Scientist: A tryptophan sits beside a glycine on one helix of this site, in a GGDEF domain-containing protein from Pseudomonadota.

The target is: KERQHRLERMAYYDTLTQLPNRVLFADRLRIGLAQARRTGKLLAVCYLDLDDFKPINDIYGHSAGDRLLIEVAVRLADAIRGGDTVARLGGDEFALLLGELDNANEWGPALERVFGAMERPFGIEGQAVAISASVGVTLFPLDDSDPEALLTHADQAMYVAKRKGRNRFQLFDAESGRYAAAGLKSGSF

The starting binder, 65 residues long, is: SSMTLEELRELLEELYKEVPDDKPRTKSMLEMLIDIVDVALKKESSQAEAIIEFIMSIINSMFGR

Predicted starting complex, target first:
Amino acid sequence: KERQHRLERMAYYDTLTQLPNRVLFADRLRIGLAQARRTGKLLAVCYLDLDDFKPINDIYGHSAGDRLLIEVAVRLADAIRGGDTVARLGGDEFALLLGELDNANEWGPALERVFGAMERPFGIEGQAVAISASVGVTLFPLDDSDPEALLTHADQAMYVAKRKGRNRFQLFDAESGRYAAAGLKSGSF
Amino acid sequence: SSMTLEELRELLEELYKEVPDDKPRTKSMLEMLIDIVDVALKKESSQAEAIIEFIMSIINSMFGR
């Protein structure tokens, strides 16, 4: 039914990029985590934020910013393989769910491919523009948390990546419990 | 015949030393991989073989392709 498919798209997909939205990502994470627990496989949850995206809108306008987000979405989708999920959570924030990480043919290099894809400049208003990303990562079962906590931990690690100089990866460290997001601007880590 | 987490950590440290300072993204990835190994060692993780395979696939993508 055409109407039911359109309602499902509105509920589960980002209208700008057509990537899964936060709702669909959370559902896929819940399912992927249940599978990882049963099979004993590794699962990575990543939270990605574009560095310095606001100036792109300020300099080139919102239409150009929207085109950049669409191109980022295409590159991220091309960098992952089947069974993985990339989602846009809103603004310049994306999430990745990388399952069965011990299958080297499909999942091992995904993070390297993601940053490789970001290295190519973006064509904006006839100009080549470089933009990078900061990525927080948590790895189940080293981080043995429920789905909502895993995403929160990846987000917290992403914030640390930005504070350490952007354009980098950061693993969530459950043992330290340190958060820049706890309202500390000076970096008490 | 397989590599240990300790041996993998040594490899990652050697790769890190070889990466030029003007490649901060590559250095950052290696730092994250070392952190994963350290957490796995601390937890005495039963997933060591899977973690080694995962990390080796990333290394091969970065340097060996």

Colleague: Its second and third helices meet a hydrophobic patch edged with charges. Every structure and outcome here is a model's prediction, untested by experiment.

Scientist: Does E31V/F54K impair binding?

Colleague: Yes, predicted binding is severely impaired. In the parent, binder E31 on helix 2 forms a salt bridge with target R168, and F54 on helix 3 rests against target L101 and G108. The variant has no reliable pose. Valine cannot pair with arginine, and lysine brings charge to a nonpolar spot, so either could be responsible.

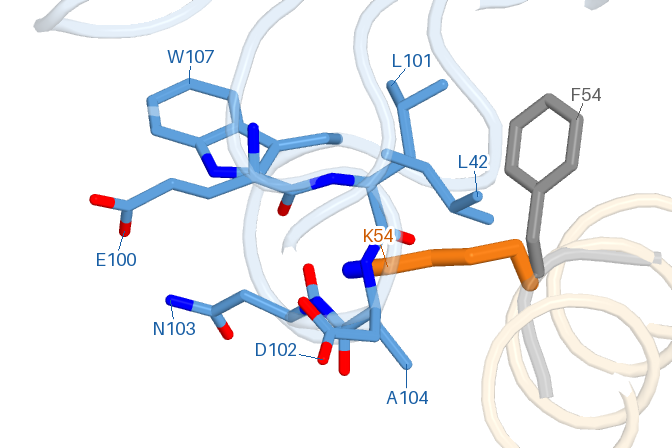
F54K overlaid on the parent's pose near target L101 and W107, with the old side chain gray, the new one orange and target residues blue. Throughout, dashed lines are the polar contacts of just the one model drawn; the discussion ignores those that don't recur across predictions.

Scientist: Which way would M32K/A50S/E53A/F54Q move binding?

Colleague: Sharply downward in the prediction, again without a dependable pose. The parent's M32 lies on target V137, F169 and L171, and A50 on target L42, while E53 has no lasting contact. Making three nonpolar contact residues polar or charged probably undermines the interface.

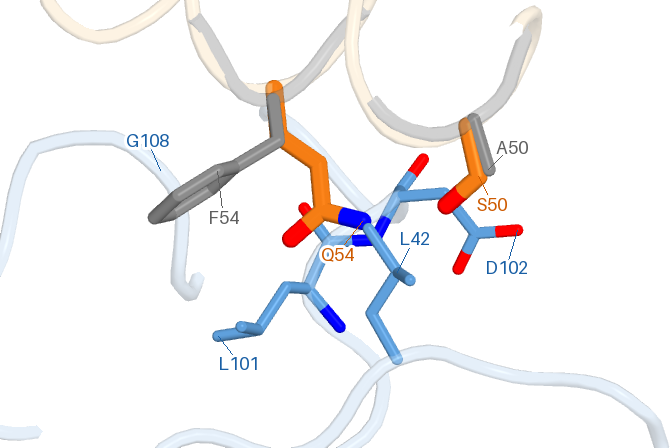
F54Q and A50S overlaid on the parent's pose near target L42, L101 and G108.

Scientist: Rate E31Y/I51A/F54L for affinity.

Colleague: Strongly negative, most likely, and the model cannot place it confidently. Leucine keeps position 54 hydrophobic, but tyrosine removes the charge facing target R168, and alanine shortens a side chain that touched target L42 and L142. These effects cannot be separated.

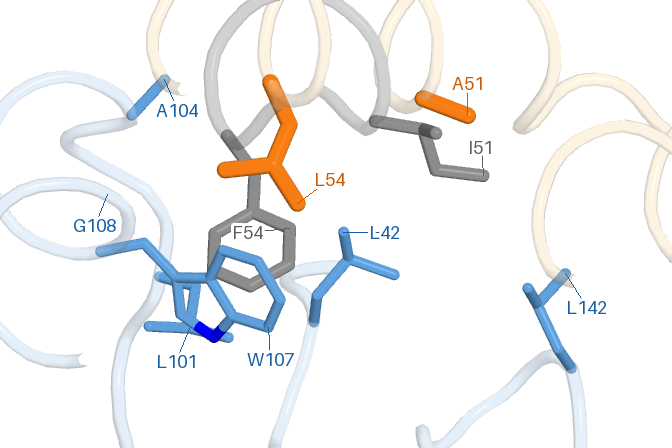
F54L and I51A with target L42, L101, W107 and L142.

Scientist: I need something at least as good as the parent. Does M29L/E31Q/D35E/I58T clear that bar?

Colleague: No, it is predicted to fall short. Binder L29 and T58 keep their predecessors' contacts with target F169 and G108. But neutral Q31 loses the salt bridge, E35 only grazes target L171 where aspartate packed, and binder K43 leaves target L142. Those losses plausibly add up.

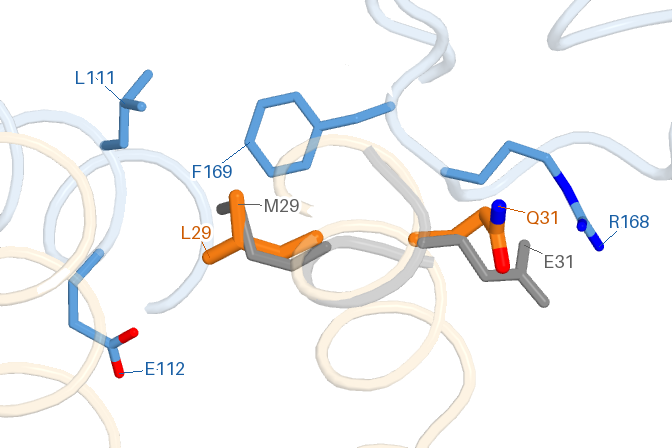
M29L and E31Q with target L111, R168 and F169.

Scientist: Does V39L/I58V reduce binding?

Colleague: No, it increases predicted binding and becomes the parent. Position 39 on helix 2 still meets target L142, position 58 on helix 3 still meets G108, and binder A40 now reaches L142 too. The longer leucine may fill that hydrophobic spot better, though neither edit is tried alone.

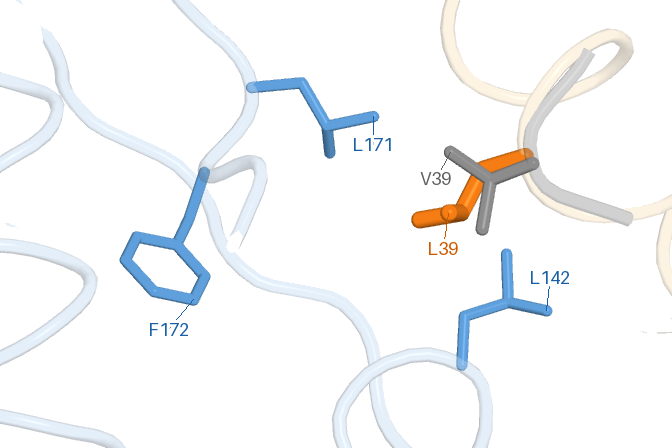
V39L with target L142, L171 and F172.

Scientist: How does D35L/Q47R/M62S look for this step?

Colleague: Poor, with a large drop in modelled binding. Binder L35 keeps target L171 and adds D173. In the loop, R47 keeps the hydrogen bond to target G40's backbone and adds one to K41's. Position 62 skims target E112 either way. Although binder I36 gains target L142, A40 loses it and the E31 salt bridge disappears, which may outweigh the additions.

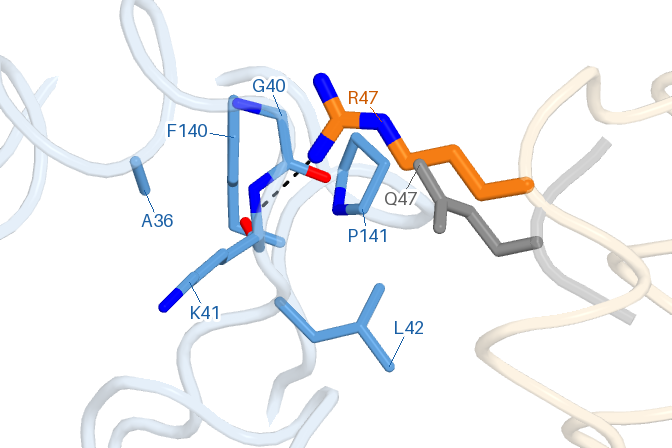
Q47R with target G40, K41 and P141.

Scientist: Does K42R/F54M/V58T impair binding?

Colleague: No, it improves predicted binding, so all three carry forward. Binder K42 merely lay against target E175, whereas arginine, with its broad charged tip, forms salt bridges to D173 and E175. That is a plausible source of the gain. M54 keeps target W107 but gives up phenylalanine's contacts with G108 and L111. T58 stays on G108, and binder I36 picks up W107.

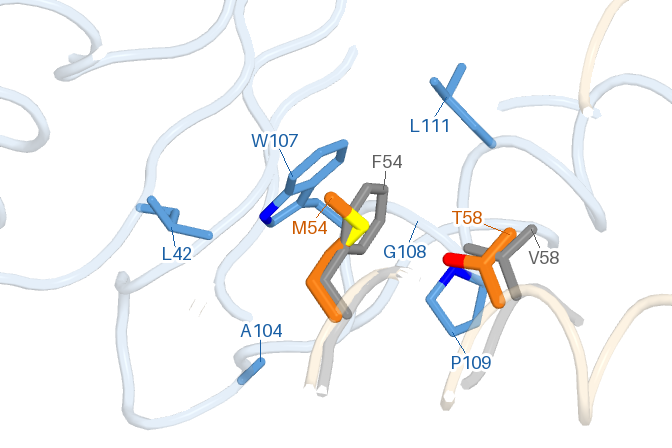
F54M and V58T with target W107, G108 and L111.

Scientist: In what direction would M32F/D35Q/E53D/S61Y take binding?

Colleague: Upward, by prediction, making this the new parent. Binder F32 keeps methionine's partners and adds target L111 and Q170. Q35 still touches target L171 and now hydrogen-bonds to its backbone. Y61 extends from target P109 to E112 and R113, while position 53 stays off the interface. Binder L39 gains L171, although S28 loses its bond to target F169's backbone and I36 leaves W107. Broader aromatic packing and the new bond may share the credit.

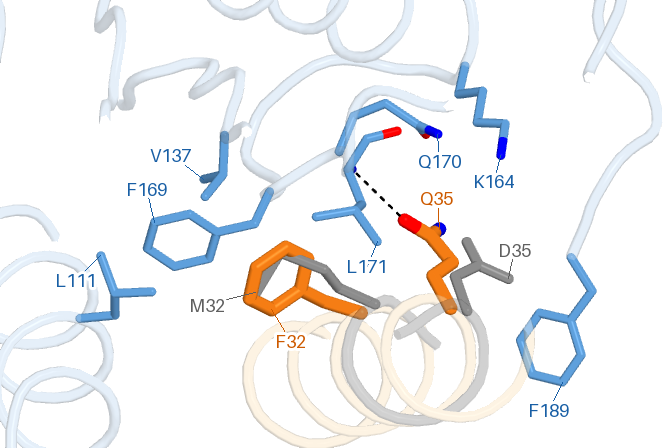
M32F and D35Q with target L111, V137, F169 and L171.

Scientist: Is S28V/I36L/L39F positive, negative or null for affinity?

Colleague: Negative, most likely. Each new side chain touches more: V28 settles onto target F115, R168 and F169, L36 adds W107, and F39 adds D173. But binder Q35 shifts its packing from target L171 to Q170, and Q47 loses its bond to G40. The extra bulk may displace well-seated neighbors.

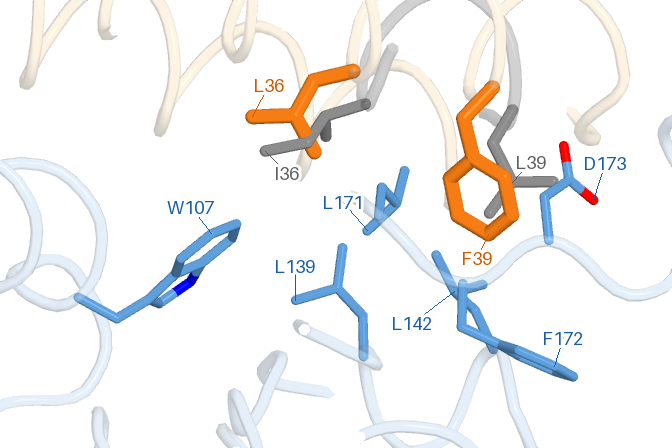
L39F and I36L with target W107, L142, L171 and D173.

Scientist: Does R25Y/E31W at least match the parent?

Colleague: No, its predicted binding falls far short. Binder R25 on helix 2 forms salt bridges with target E112 and E119 while lying on F115. Tyrosine keeps the packing but neither bridge. W31 gives up target R168 for glancing contacts, and binder M29 leaves E112. Losing charge pairs at both positions probably explains much of this.

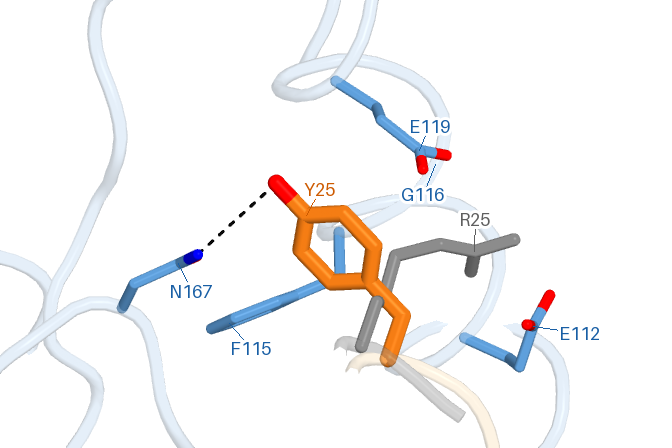
R25Y with target E112, F115 and E119.

Scientist: Does Y16L/R25Y reduce binding?

Colleague: Yes, the model has it reduced. Position 16 on helix 1 has no stable target contact before or after. Y25 adds target G116 but again lacks the salt bridges, and binder E31 loses R168 despite being unchanged. That points toward position 25, though L16 could affect the binder's fold.

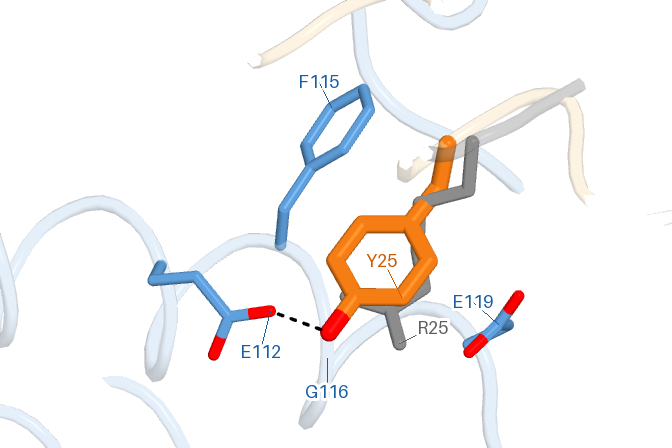
R25Y with target E112, F115, G116 and E119.

Scientist: How does E13L/R25Y/Q35L/T58S look?

Colleague: Poor; predicted binding deteriorates greatly. Binder position 13, previously free, reaches target F189, and Y25 trades its salt bridges for a hydrogen bond to N167. Leucine at 35 cannot make glutamine's bond to L171's backbone, and the smaller S58 only brushes G108. The new contacts apparently fail to compensate.

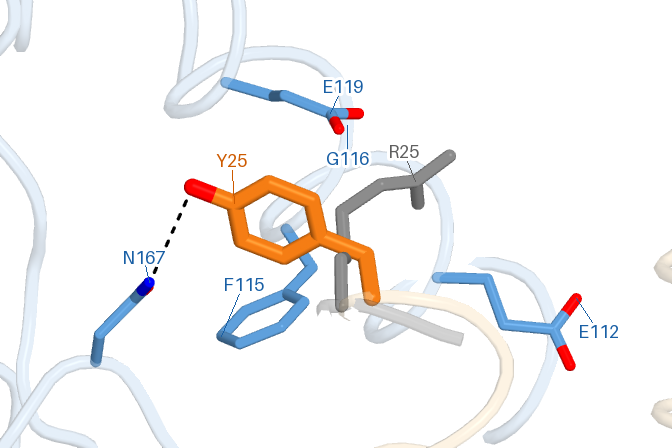
R25Y with target F115, E119 and N167.

Scientist: Does R25D/E31R/Q47V/T58Y impair binding?

Colleague: Yes, heavily, in the prediction. Binder D25 puts negative charge near target E112, R31 loses R168, and V47 loses the bond to G40. Y58 gains a hydrogen bond to E112, but binder F32 leaves target L111 and Y61 leaves R113. Reversing two complementary charges is a likely contributor.

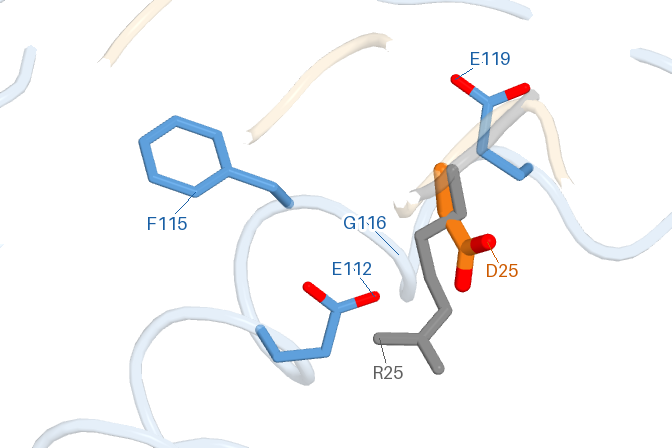
R25D near target E112 and E119, with the old binder overlaid on the new pose.

Scientist: Which way would R25M/R42K/I51V move binding?

Colleague: Downward, as modelled. Binder M25 retains the packing without the salt bridges. K42 keeps both of its bridges, so lysine can serve there, though it stops packing on target E175. The shorter V51 hardly reaches target L42 and L142, and binder Q47 also leaves L42. Lost charge and looser packing could both matter.

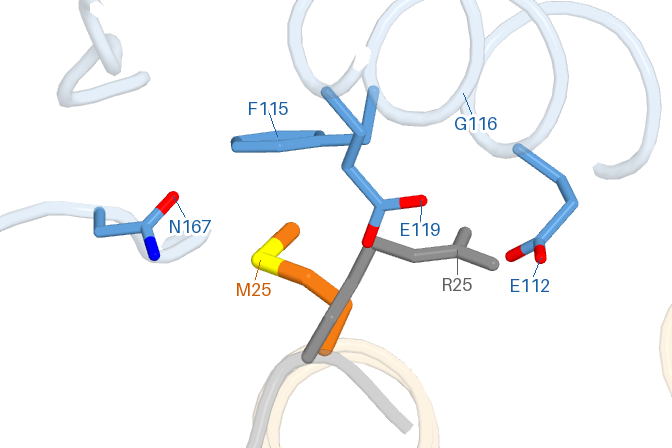
R25M with target E112, F115 and E119.

Scientist: Rate E13F/R25K/M29N/T58N for affinity.

Colleague: Negative, most likely. Binder K25 is still positive, yet keeps only target F115 and forms neither bridge, so arginine's reach and shape may matter. N29 exchanges packing on target L111, E112 and F169 for a hydrogen bond to E112. F13 gains target F189 and N58 bonds to G108's backbone, while binder Y61 loses R113.

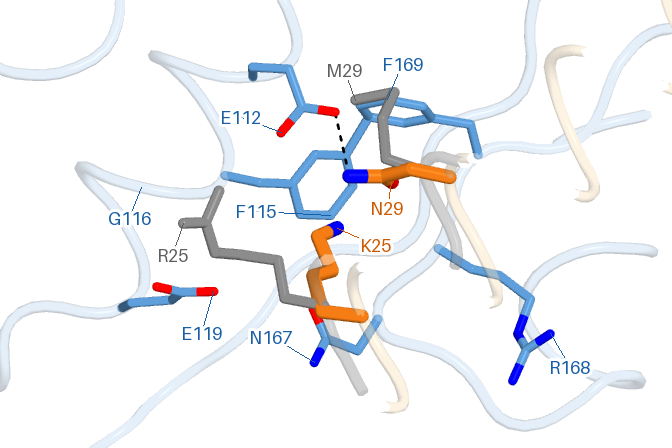
R25K and M29N with target E112, F115, E119 and F169.

Scientist: Which design is best overall?

Colleague: The one carrying M32F/D35Q/V39L/K42R/E53D/F54M/I58T/S61Y. Its modelled interface is confident, and its predicted binding is far better than the start's.

Its sequence is: SSMTLEELRELLEELYKEVPDDKPRTKSMLEFLIQIVDLALRKESSQAEAIIDMIMSTINYMFGR

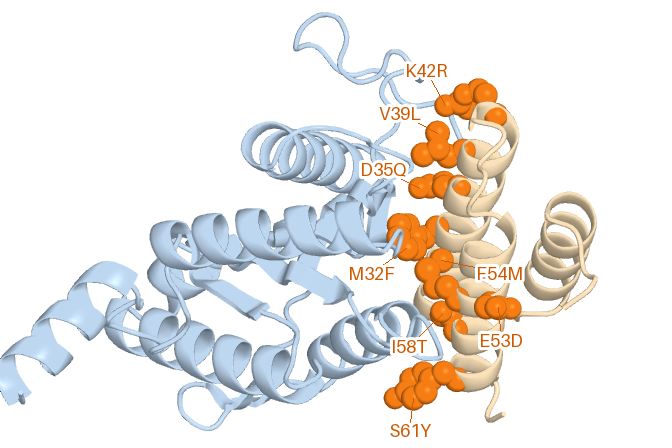
The final complex, with the target pale blue, the binder pale orange and side chains that differ from the start as orange spheres.

Scientist: So what does this target want from a binder?

Colleague: The predictions favor a hydrophobic center: binder M29 and F32 over target L111 and F169, L39 and I51 against L142, and M54 on W107. A compact residue at 58 suits target G108, with tyrosine at 61 covering P109 to R113. Binder Q35 and Q47 supply hydrogen bonds to the backbones of target L171 and G40.

At the edges they favor matched charges: binder R25 for target E112 and E119, E31 for R168, and R42 for D173 and E175. They argue against removing or reversing those charges, making the center polar, shrinking I51, or adding bulk at 28, 36 and 39 together. Since the edits come in groups, each single preference remains an inference.